A protein surface that sets acidic side chains beside aromatic rings and prolines poses a double problem: a binder must replace the water around the charges with polar partners while fitting closely against the nonpolar groups. The site studied here was of this kind, on a predicted nucleic acid-binding, PIN-domain protein from Corynebacterium. The binder was a nanobody of 113 residues.

Target sequence: MDRKEEPVRVAVDSNLFISLFLDEDENLNDRTEAVLGYDGFDVVLSTLVGIEGVGAVGMRKGASIGPIDNEEIQAARRFFDNADVLWMEVNRKVMLRARDYSTQFVIKPPDATVLACAVESGCEYLFTNDVGLIKHSDSIPGIEICPPPPLTFFPGEEKGFVLPDQPGGEAELPD

Starting nanobody: QVQLQESGGGLVQPGGSLRLSCAASGTTVSDDSMGWYRQAPGKERELVASINVFGIIFYAESVEGRFTISRDNVKNTLYLQMNSLKPEDTAMYYCRDRRYDSWGQGTQVTVSS

The two are predicted to dock like this:
Amino acid sequence: MDRKEEPVRVAVDSNLFISLFLDEDENLNDRTEAVLGYDGFDVVLSTLVGIEGVGAVGMRKGASIGPIDNEEIQAARRFFDNADVLWMEVNRKVMLRARDYSTQFVIKPPDATVLACAVESGCEYLFTNDVGLIKHSDSIPGIEICPPPPLTFFPGEEKGFVLPDQPGGEAELPD
Amino acid sequence: QVQLQESGGGLVQPGGSLRLSCAASGTTVSDDSMGWYRQAPGKERELVASINVFGIIFYAESVEGRFTISRDNVKNTLYLQMNSLKPEDTAMYYCRDRRYDSWGQGTQVTVSS
């Protein structure tokens, strides 16, 4: 079977970016950064992820009156504006697939949309922290829905941190 | 071509243990998402446990804490350690490689007092 030298298309869900930009979960954030920087992955993002990743960051900082402009929002916008990723638009084919996911599996429409984008763009994995979405993984052909890989999966991180007590701390967002 | 062969099933008393093995050829067990499924008579086949290429493991609620999935990359074999077995665990157990949608022939596990 193919070695891990061929890039694998992967999708990244909004909740991972929200955690990353709001610094909510250090381990999860380190794993998300490792995904984004790993040469073995071709990252695909739904255009909906670009909307949710910025908008939710602003709203979770407690903003109730706009315009919202803070350091976290600026970081999120800079990342998505400059991301070297493949963008998958929410088009009619995506809508039709998402609609089926939402009604067949009782998946919330935004989640179903991100999943449909991932499937329509040929992703093998959709990385997410949403346990409710992950539990549907076995039922959905053609893609696996799971958390981001543990840091031990990423050989560059282990090689770069042969020193004691520093696993994977150098993973940064790719530009 | 992928071939999967299960072994290790048998008859065991409630509370007992069994270890199932799935020997693989035509694929490497660490390169694919692998899983154990079971089917009791008159029921649909259900996922019991899986492990993916990243080492992320899933267990069905009914077996969590009692079953352990693992793999040995040298022997190219997937395992299911089943502890604290109950009569409701009685089923034909199947190994599956998700990438190729390949299934083994199954091994029978019967838990009977």

All structures and changes in binding were computed from modelled interfaces, and none was measured. Numbering is sequential along each chain and follows no antibody scheme.

In the starting model, the binder's Ser33 (CDR1) and Asn52 (CDR2) hydrogen-bonded to target Glu144, while its Phe54 and Ile56 (CDR2) rested on nonpolar surface. Its framework residues Tyr37 and Leu47 joined Arg96 and Arg98 (CDR3) around target Asp138. Each variant was built from, and compared with, the best design so far, called the baseline.

## Variant 1: Ile56Val and Phe58Leu

Ile56Val with Phe58Leu likely left binding about the same, and neither was kept. The shorter Val56 still met target Pro147 but lost Cys146. Leu58 grazed target Ile134, where Phe58 had held no consistent contact. Elsewhere, binder Leu47 lost target Asp138 and binder Phe54 lost target Cys146, without evident net cost.

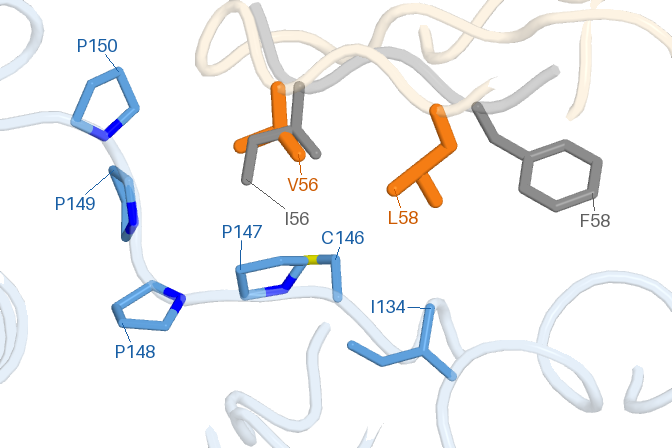
Ile56Val and Phe58Leu near target Ile134, Cys146 and Pro147, with old side chains gray, new ones orange and target residues blue. Each close-up shows one of several predicted models, with close polar atoms joined by dashes; some don't hold up in repeat predictions, and the text doesn't count them.

## Variant 2: Ser33Thr and Phe54Leu

Once Ser33Thr and Phe54Leu were in the sequence, predicted affinity was lower. Thr33 kept the hydrogen bond to target Glu144 and added packing against it. Phe54 had occupied a largely aromatic patch of target Phe41, Tyr125, Phe127, Cys146, Pro149 and Phe153, and leucine no longer reached Phe41 or Cys146. Among other changes, binder Arg98 lost its salt bridge to target Asp138.

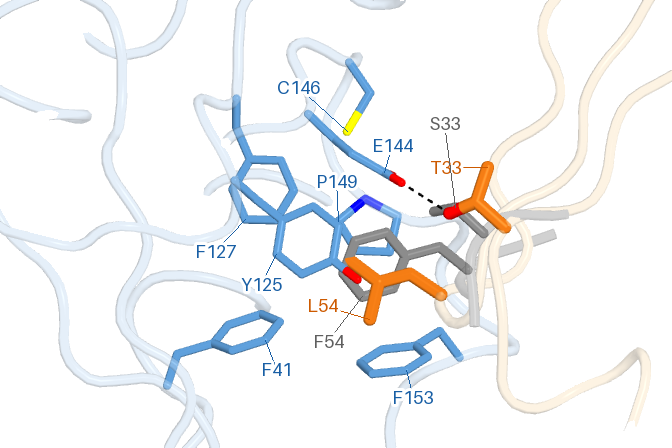
Ser33Thr and Phe54Leu with target Glu144, Phe41, Tyr125, Phe127 and Phe153.

## Variant 3: Phe54Leu

Phe54Leu alone likely made a far poorer binder than the baseline. The complex could not be modelled reliably, so the leucine's contacts were unknown. In this version of the loop, the smaller side chain may have filled the target's aromatic patch inadequately.

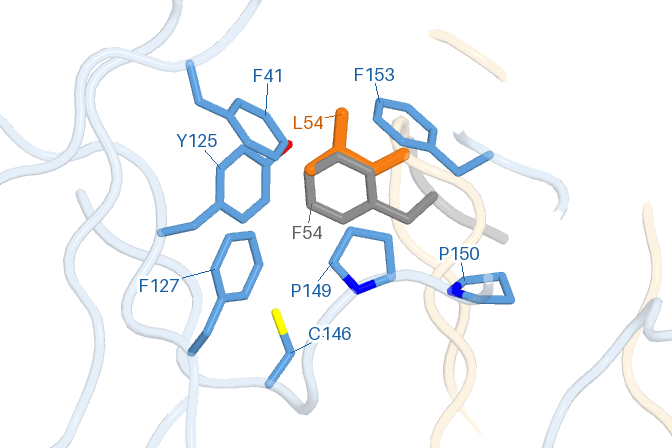
Phe54Leu among target Phe41, Tyr125, Phe127 and Phe153.

## Variant 4: Asp32Glu and Asn52Tyr

Asp32Glu with Asn52Tyr was predicted to render the nanobody far less potent at binding, and no dependable structure emerged. Asp32 had lacked a stable partner, whereas Asn52 had hydrogen-bonded to target Glu144. A bulky ring could have disrupted that bond, although the substitutions were not tested separately.

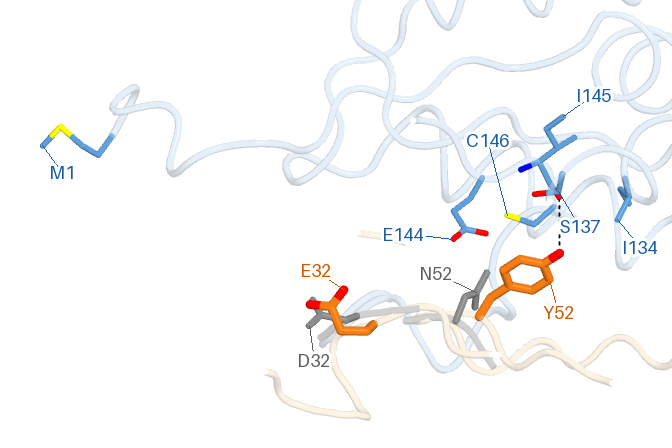
Asp32Glu and Asn52Tyr with target Ser137, Glu144 and Cys146.

## Variant 5: Ser33Ala and Val53Thr

Edited by Ser33Ala and Val53Thr, the nanobody was expected to bind much less strongly. Its placement became uncertain. Alanine removed the hydroxyl that had bonded to target Glu144, and threonine added polarity where valine had brushed target Tyr125 and Phe153. Either could have contributed.

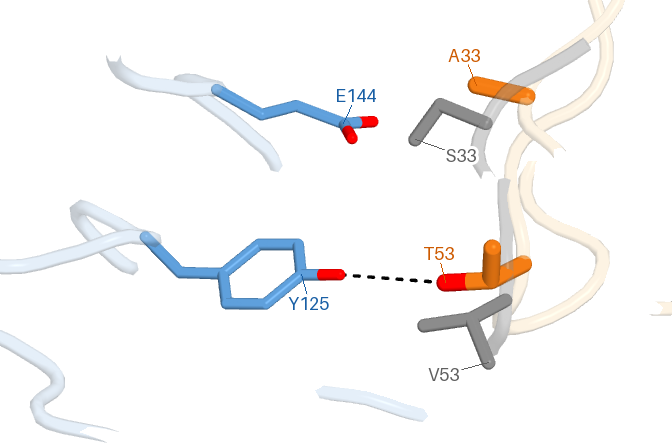
Ser33Ala and Val53Thr beside target Tyr125 and Glu144.

## Variant 6: Ile56Val

With Ile56Val alone, the modelled complex seemed more loosely bound. Valine, one carbon smaller, again retained target Pro147 and lost Cys146. That loss may have mattered here, although it had been tolerated alongside Phe58Leu. The starting design remained the baseline.

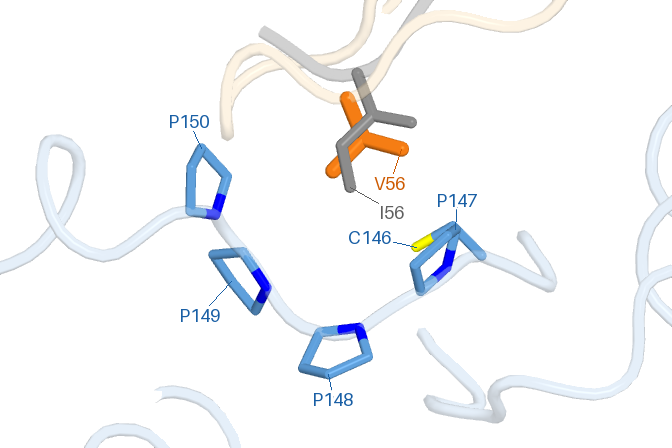
Ile56Val against target Cys146, Pro147 and Pro149.

## Variant 7: Val53Pro and Phe54Leu

For Val53Pro with Phe54Leu, the prediction was better binding, and this variant became the baseline. Pro53 touched target Tyr125 and Phe153 only lightly, as valine had. Leu54 held all the phenylalanine's target partners except Cys146, this time including Phe41. Binder Ile56 gained target Pro149, while binder Arg98 lost its salt bridge.

Because Phe54Leu alone had fared so poorly, the leucine's value evidently depended on its neighbour. Proline restricts the backbone and may have shaped CDR2 so that leucine sat well in the patch.

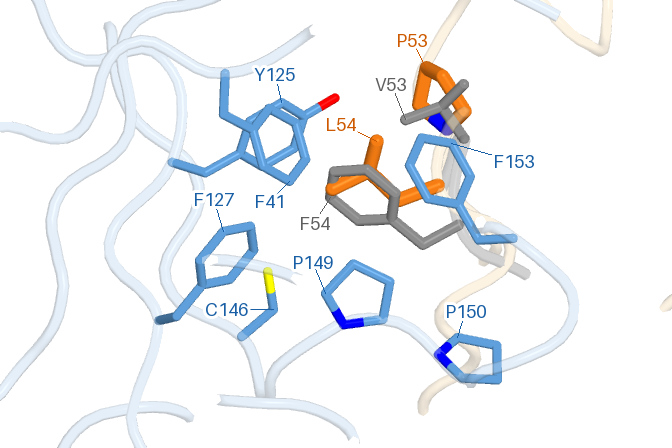
Val53Pro and Phe54Leu with target Phe41, Tyr125, Phe127 and Phe153.

## Variant 8: Ser33Gly

Once Ser33Gly was introduced, computed affinity fell. Glycine offered no side chain to bond with target Glu144, and the nanobody shifted. Its Arg98 regained the salt bridge to target Asp138 but lost hydrogen bonds to the target backbone at Ser137, Ile140 and Ile143. The serine hydroxyl therefore appeared to help position the wider interface.

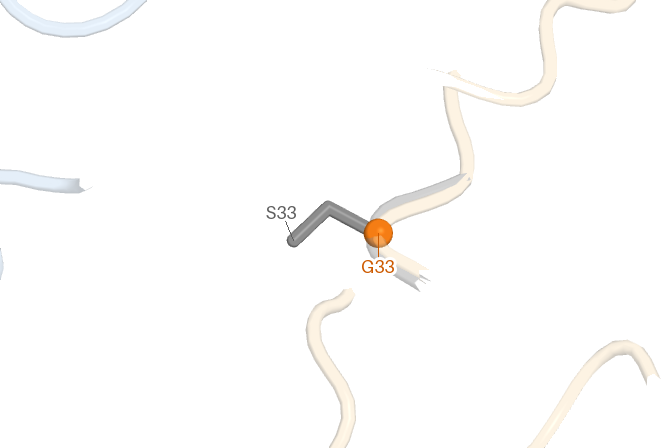
Ser33Gly, with the old binder laid onto the new pose and no target residue near enough to draw.

## Variant 9: Ser30Ile and Asn52Trp

Ser30Ile and Asn52Trp likely gave a much poorer binder than the baseline, with no trustworthy bound structure. Ser30 had made no lasting contact, while Asn52 had bonded to and pressed against target Glu144. As with tyrosine earlier, a large ring may not have fitted in place of the compact amide.

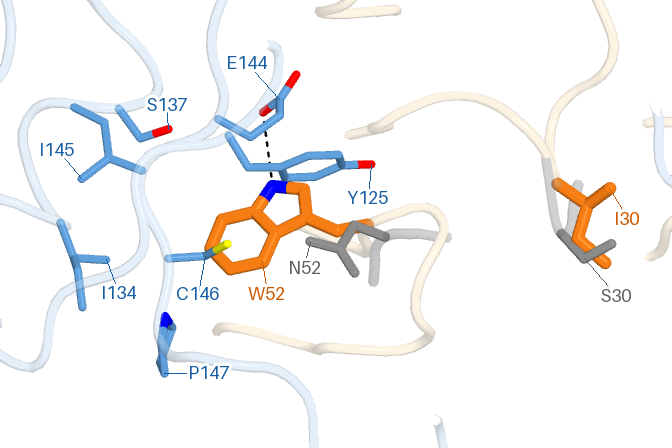
Ser30Ile and Asn52Trp with target Tyr125, Ser137 and Glu144.

## Variant 10: Arg96Thr

Arg96Thr rendered the nanobody less potent at binding in the model. Arginine had formed a salt bridge with target Asp138, whereas the short, neutral threonine found no regular partner. Loss of the charge pair was the simplest explanation.

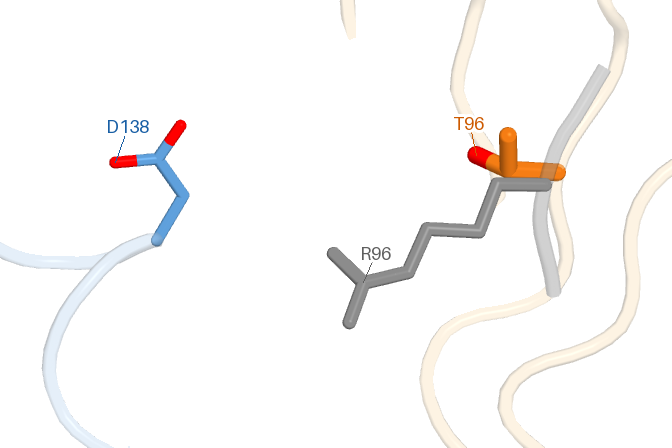
Arg96Thr opposite target Asp138.

## Variant 11: Phe58Leu

Carrying Phe58Leu, the nanobody was expected to bind about as strongly, and the baseline stood. Position 58 exchanged a glancing contact with target Ile134 for packing against target Pro147, while binder Tyr37 and Leu47 stopped packing against target Asp138. The gain and losses may have cancelled.

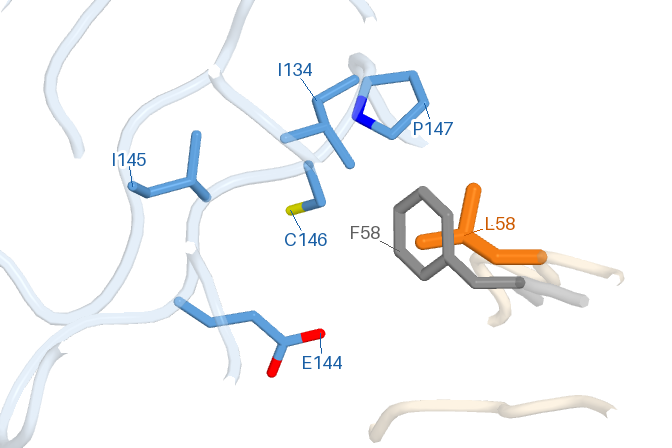
Phe58Leu near target Ile134 and Pro147.

## Variant 12: Asn52Arg and Gly55Val

With Asn52Arg and Gly55Val, the predicted complex seemed far more loosely bound, and its geometry was unresolved. Although its charge complements target Glu144, arginine may have been too long to replace asparagine. Valine might equally have strained the loop where glycine had skimmed target Pro150.

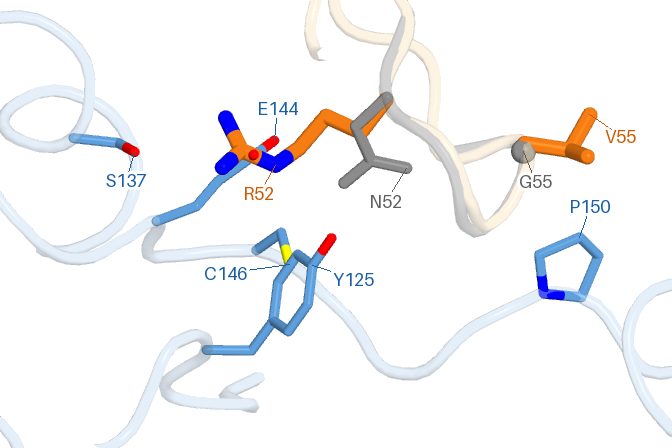
Asn52Arg and Gly55Val laid onto the earlier design's pose, with target Glu144 and Pro150.

## Variant 13: Arg98Tyr

For Arg98Tyr, the likely result was far worse binding. No reliable pose was obtained. Arginine had hydrogen-bonded to the target backbone at Ser137, Ile140 and Ile143. A guanidinium group can donate to several carbonyls at once, which a tyrosine hydroxyl presumably could not match.

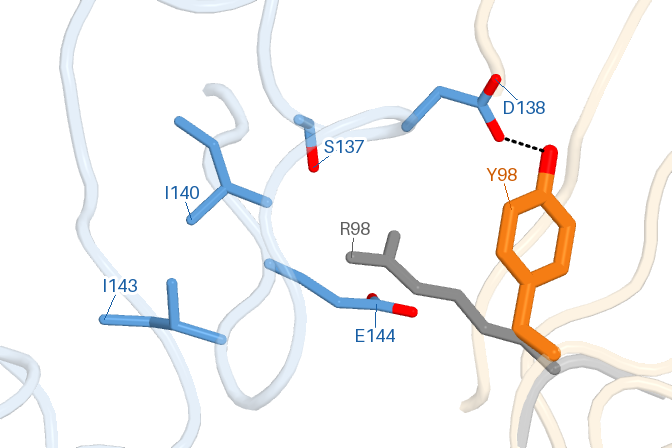
Arg98Tyr with target Ser137, Asp138, Ile140 and Ile143.

## Variant 14: Ser33Leu and Pro53Ile

Once Ser33Leu and Pro53Ile were present, predicted affinity was much lower, and the nanobody could not be placed with confidence. The pair removed both the hydroxyl serving target Glu144 and the proline that appeared to support binder Leu54. Their separate costs were unknown.

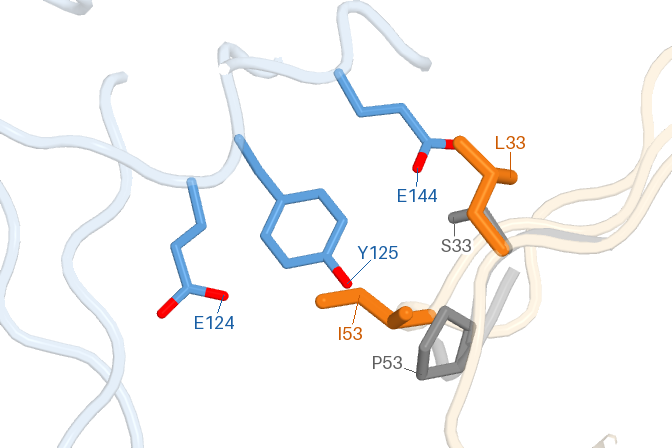
Ser33Leu and Pro53Ile laid onto the earlier design's pose, with target Glu124, Tyr125 and Glu144.

## Variant 15: Ile56Val

Ile56Val in the current design likely made a better binder than the baseline, and it was carried forward. Valine kept isoleucine's contacts with target Cys146, Pro147 and Pro149, whereas in the starting design it had lost Cys146. The loop bearing Pro53 and Leu54 may have accommodated a shorter residue more comfortably, but the unchanged contacts did not explain the gain.

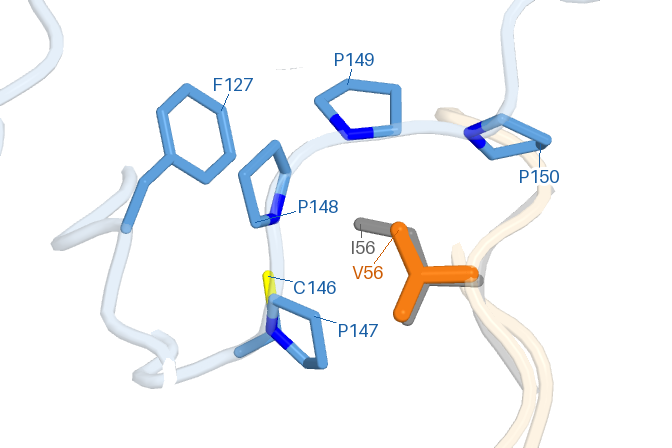
Ile56Val with target Phe127, Cys146, Pro147 and Pro149.

## Variant 16: Ser33Thr and Tyr100Glu

Ser33Thr with Tyr100Glu was predicted to render the nanobody more potent at binding, and both entered the baseline. Threonine preserved the hydrogen bond to target Glu144 and, with its extra methyl group, also packed against that residue. Neither tyrosine nor glutamate at CDR3 position 100 engaged the target persistently. The added packing was a plausible cause, but an indirect effect of Glu100 could not be excluded.

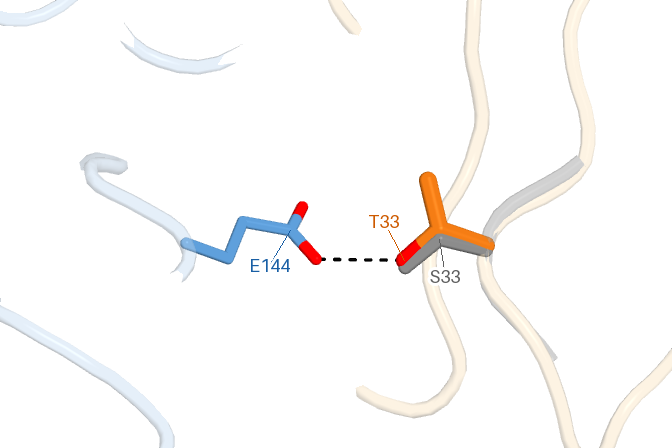
Ser33Thr beside target Glu144, with the old binder laid onto the new pose.

## Variant 17: Leu54Tyr and Arg99Tyr

Altered by Leu54Tyr and Arg99Tyr, the nanobody was expected to bind far less strongly. Tyr54 stayed in the aromatic patch but lost target Phe127, and Tyr99 leaned against target Arg3, where the binder's arginine had had no fixed partner. A hydroxyl-bearing ring may have suited the patch poorly, though the loss of positive charge from CDR3 could also have mattered.

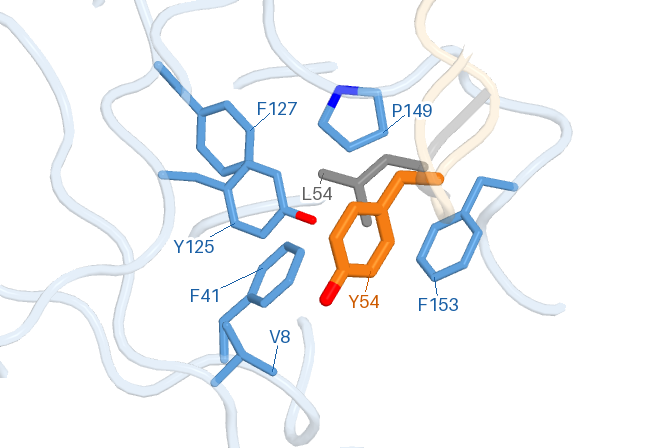
Leu54Tyr among target Phe41, Tyr125, Phe127 and Phe153.

## Variant 18: Pro53Ile and Leu54Phe

With Pro53Ile and Leu54Phe, the computed complex seemed more loosely bound. Ile53 met target Tyr125 more fully than proline had, and Phe54 reached the same target residues as leucine, but binder Val56 lost target Cys146. Added bulk without the proline's constraint may have displaced that part of the loop.

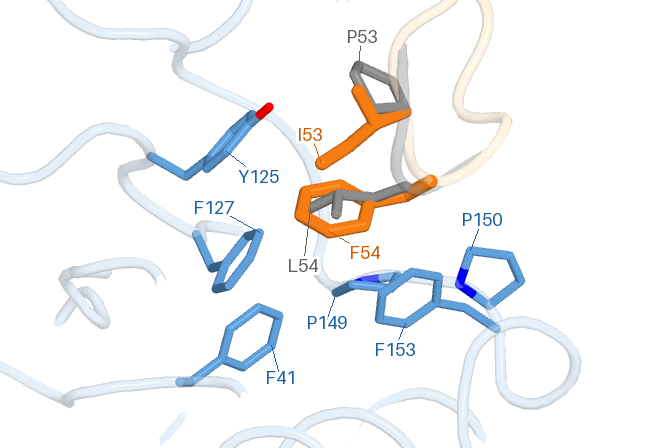
Pro53Ile and Leu54Phe with target Phe41, Tyr125, Phe127 and Phe153.

## The resulting design

The best design overall was variant 16, which carried Ser33Thr, Val53Pro, Phe54Leu, Ile56Val and Tyr100Glu. It was predicted to bind far better than the starting nanobody, and its interface was modelled with confidence.

Final nanobody: QVQLQESGGGLVQPGGSLRLSCAASGTTVSDDTMGWYRQAPGKERELVASINPLGVIFYAESVEGRFTISRDNVKNTLYLQMNSLKPEDTAMYYCRDRREDSWGQGTQVTVSS

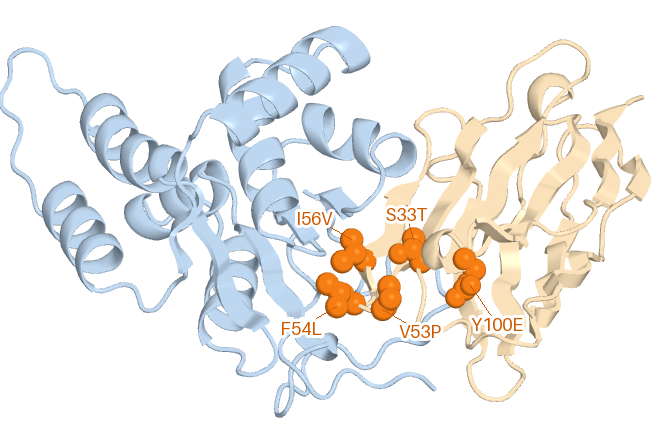
The whole final complex, with the target pale blue, the binder pale orange and side chains that differ from the start as orange spheres.

On the polar side of the site, the predictions favored a small hydroxyl-bearing residue at binder position 33 and asparagine at 52, both facing target Glu144. They also favored Arg96, paired with target Asp138 alongside the binder's Tyr37 and Leu47, and Arg98, bonded to the target backbone at Ser137, Ile140 and Ile143. Every variant that removed the hydroxyl at 33, enlarged residue 52 or replaced either arginine fared worse, although position 52 was never changed alone.

On the nonpolar side, the predictions favored Leu54 in the target's aromatic patch, preceded by Pro53, with Val56 against target Cys146, Pro147 and Pro149. Binder position 58 accepted phenylalanine or leucine, while the paired substitutions that returned a ring to 54 were unfavorable. These preferences applied to the loop as a whole: Leu54 and Val56 each weakened predicted binding when placed alone in the starting design, and featured in improvements only when Pro53 was present.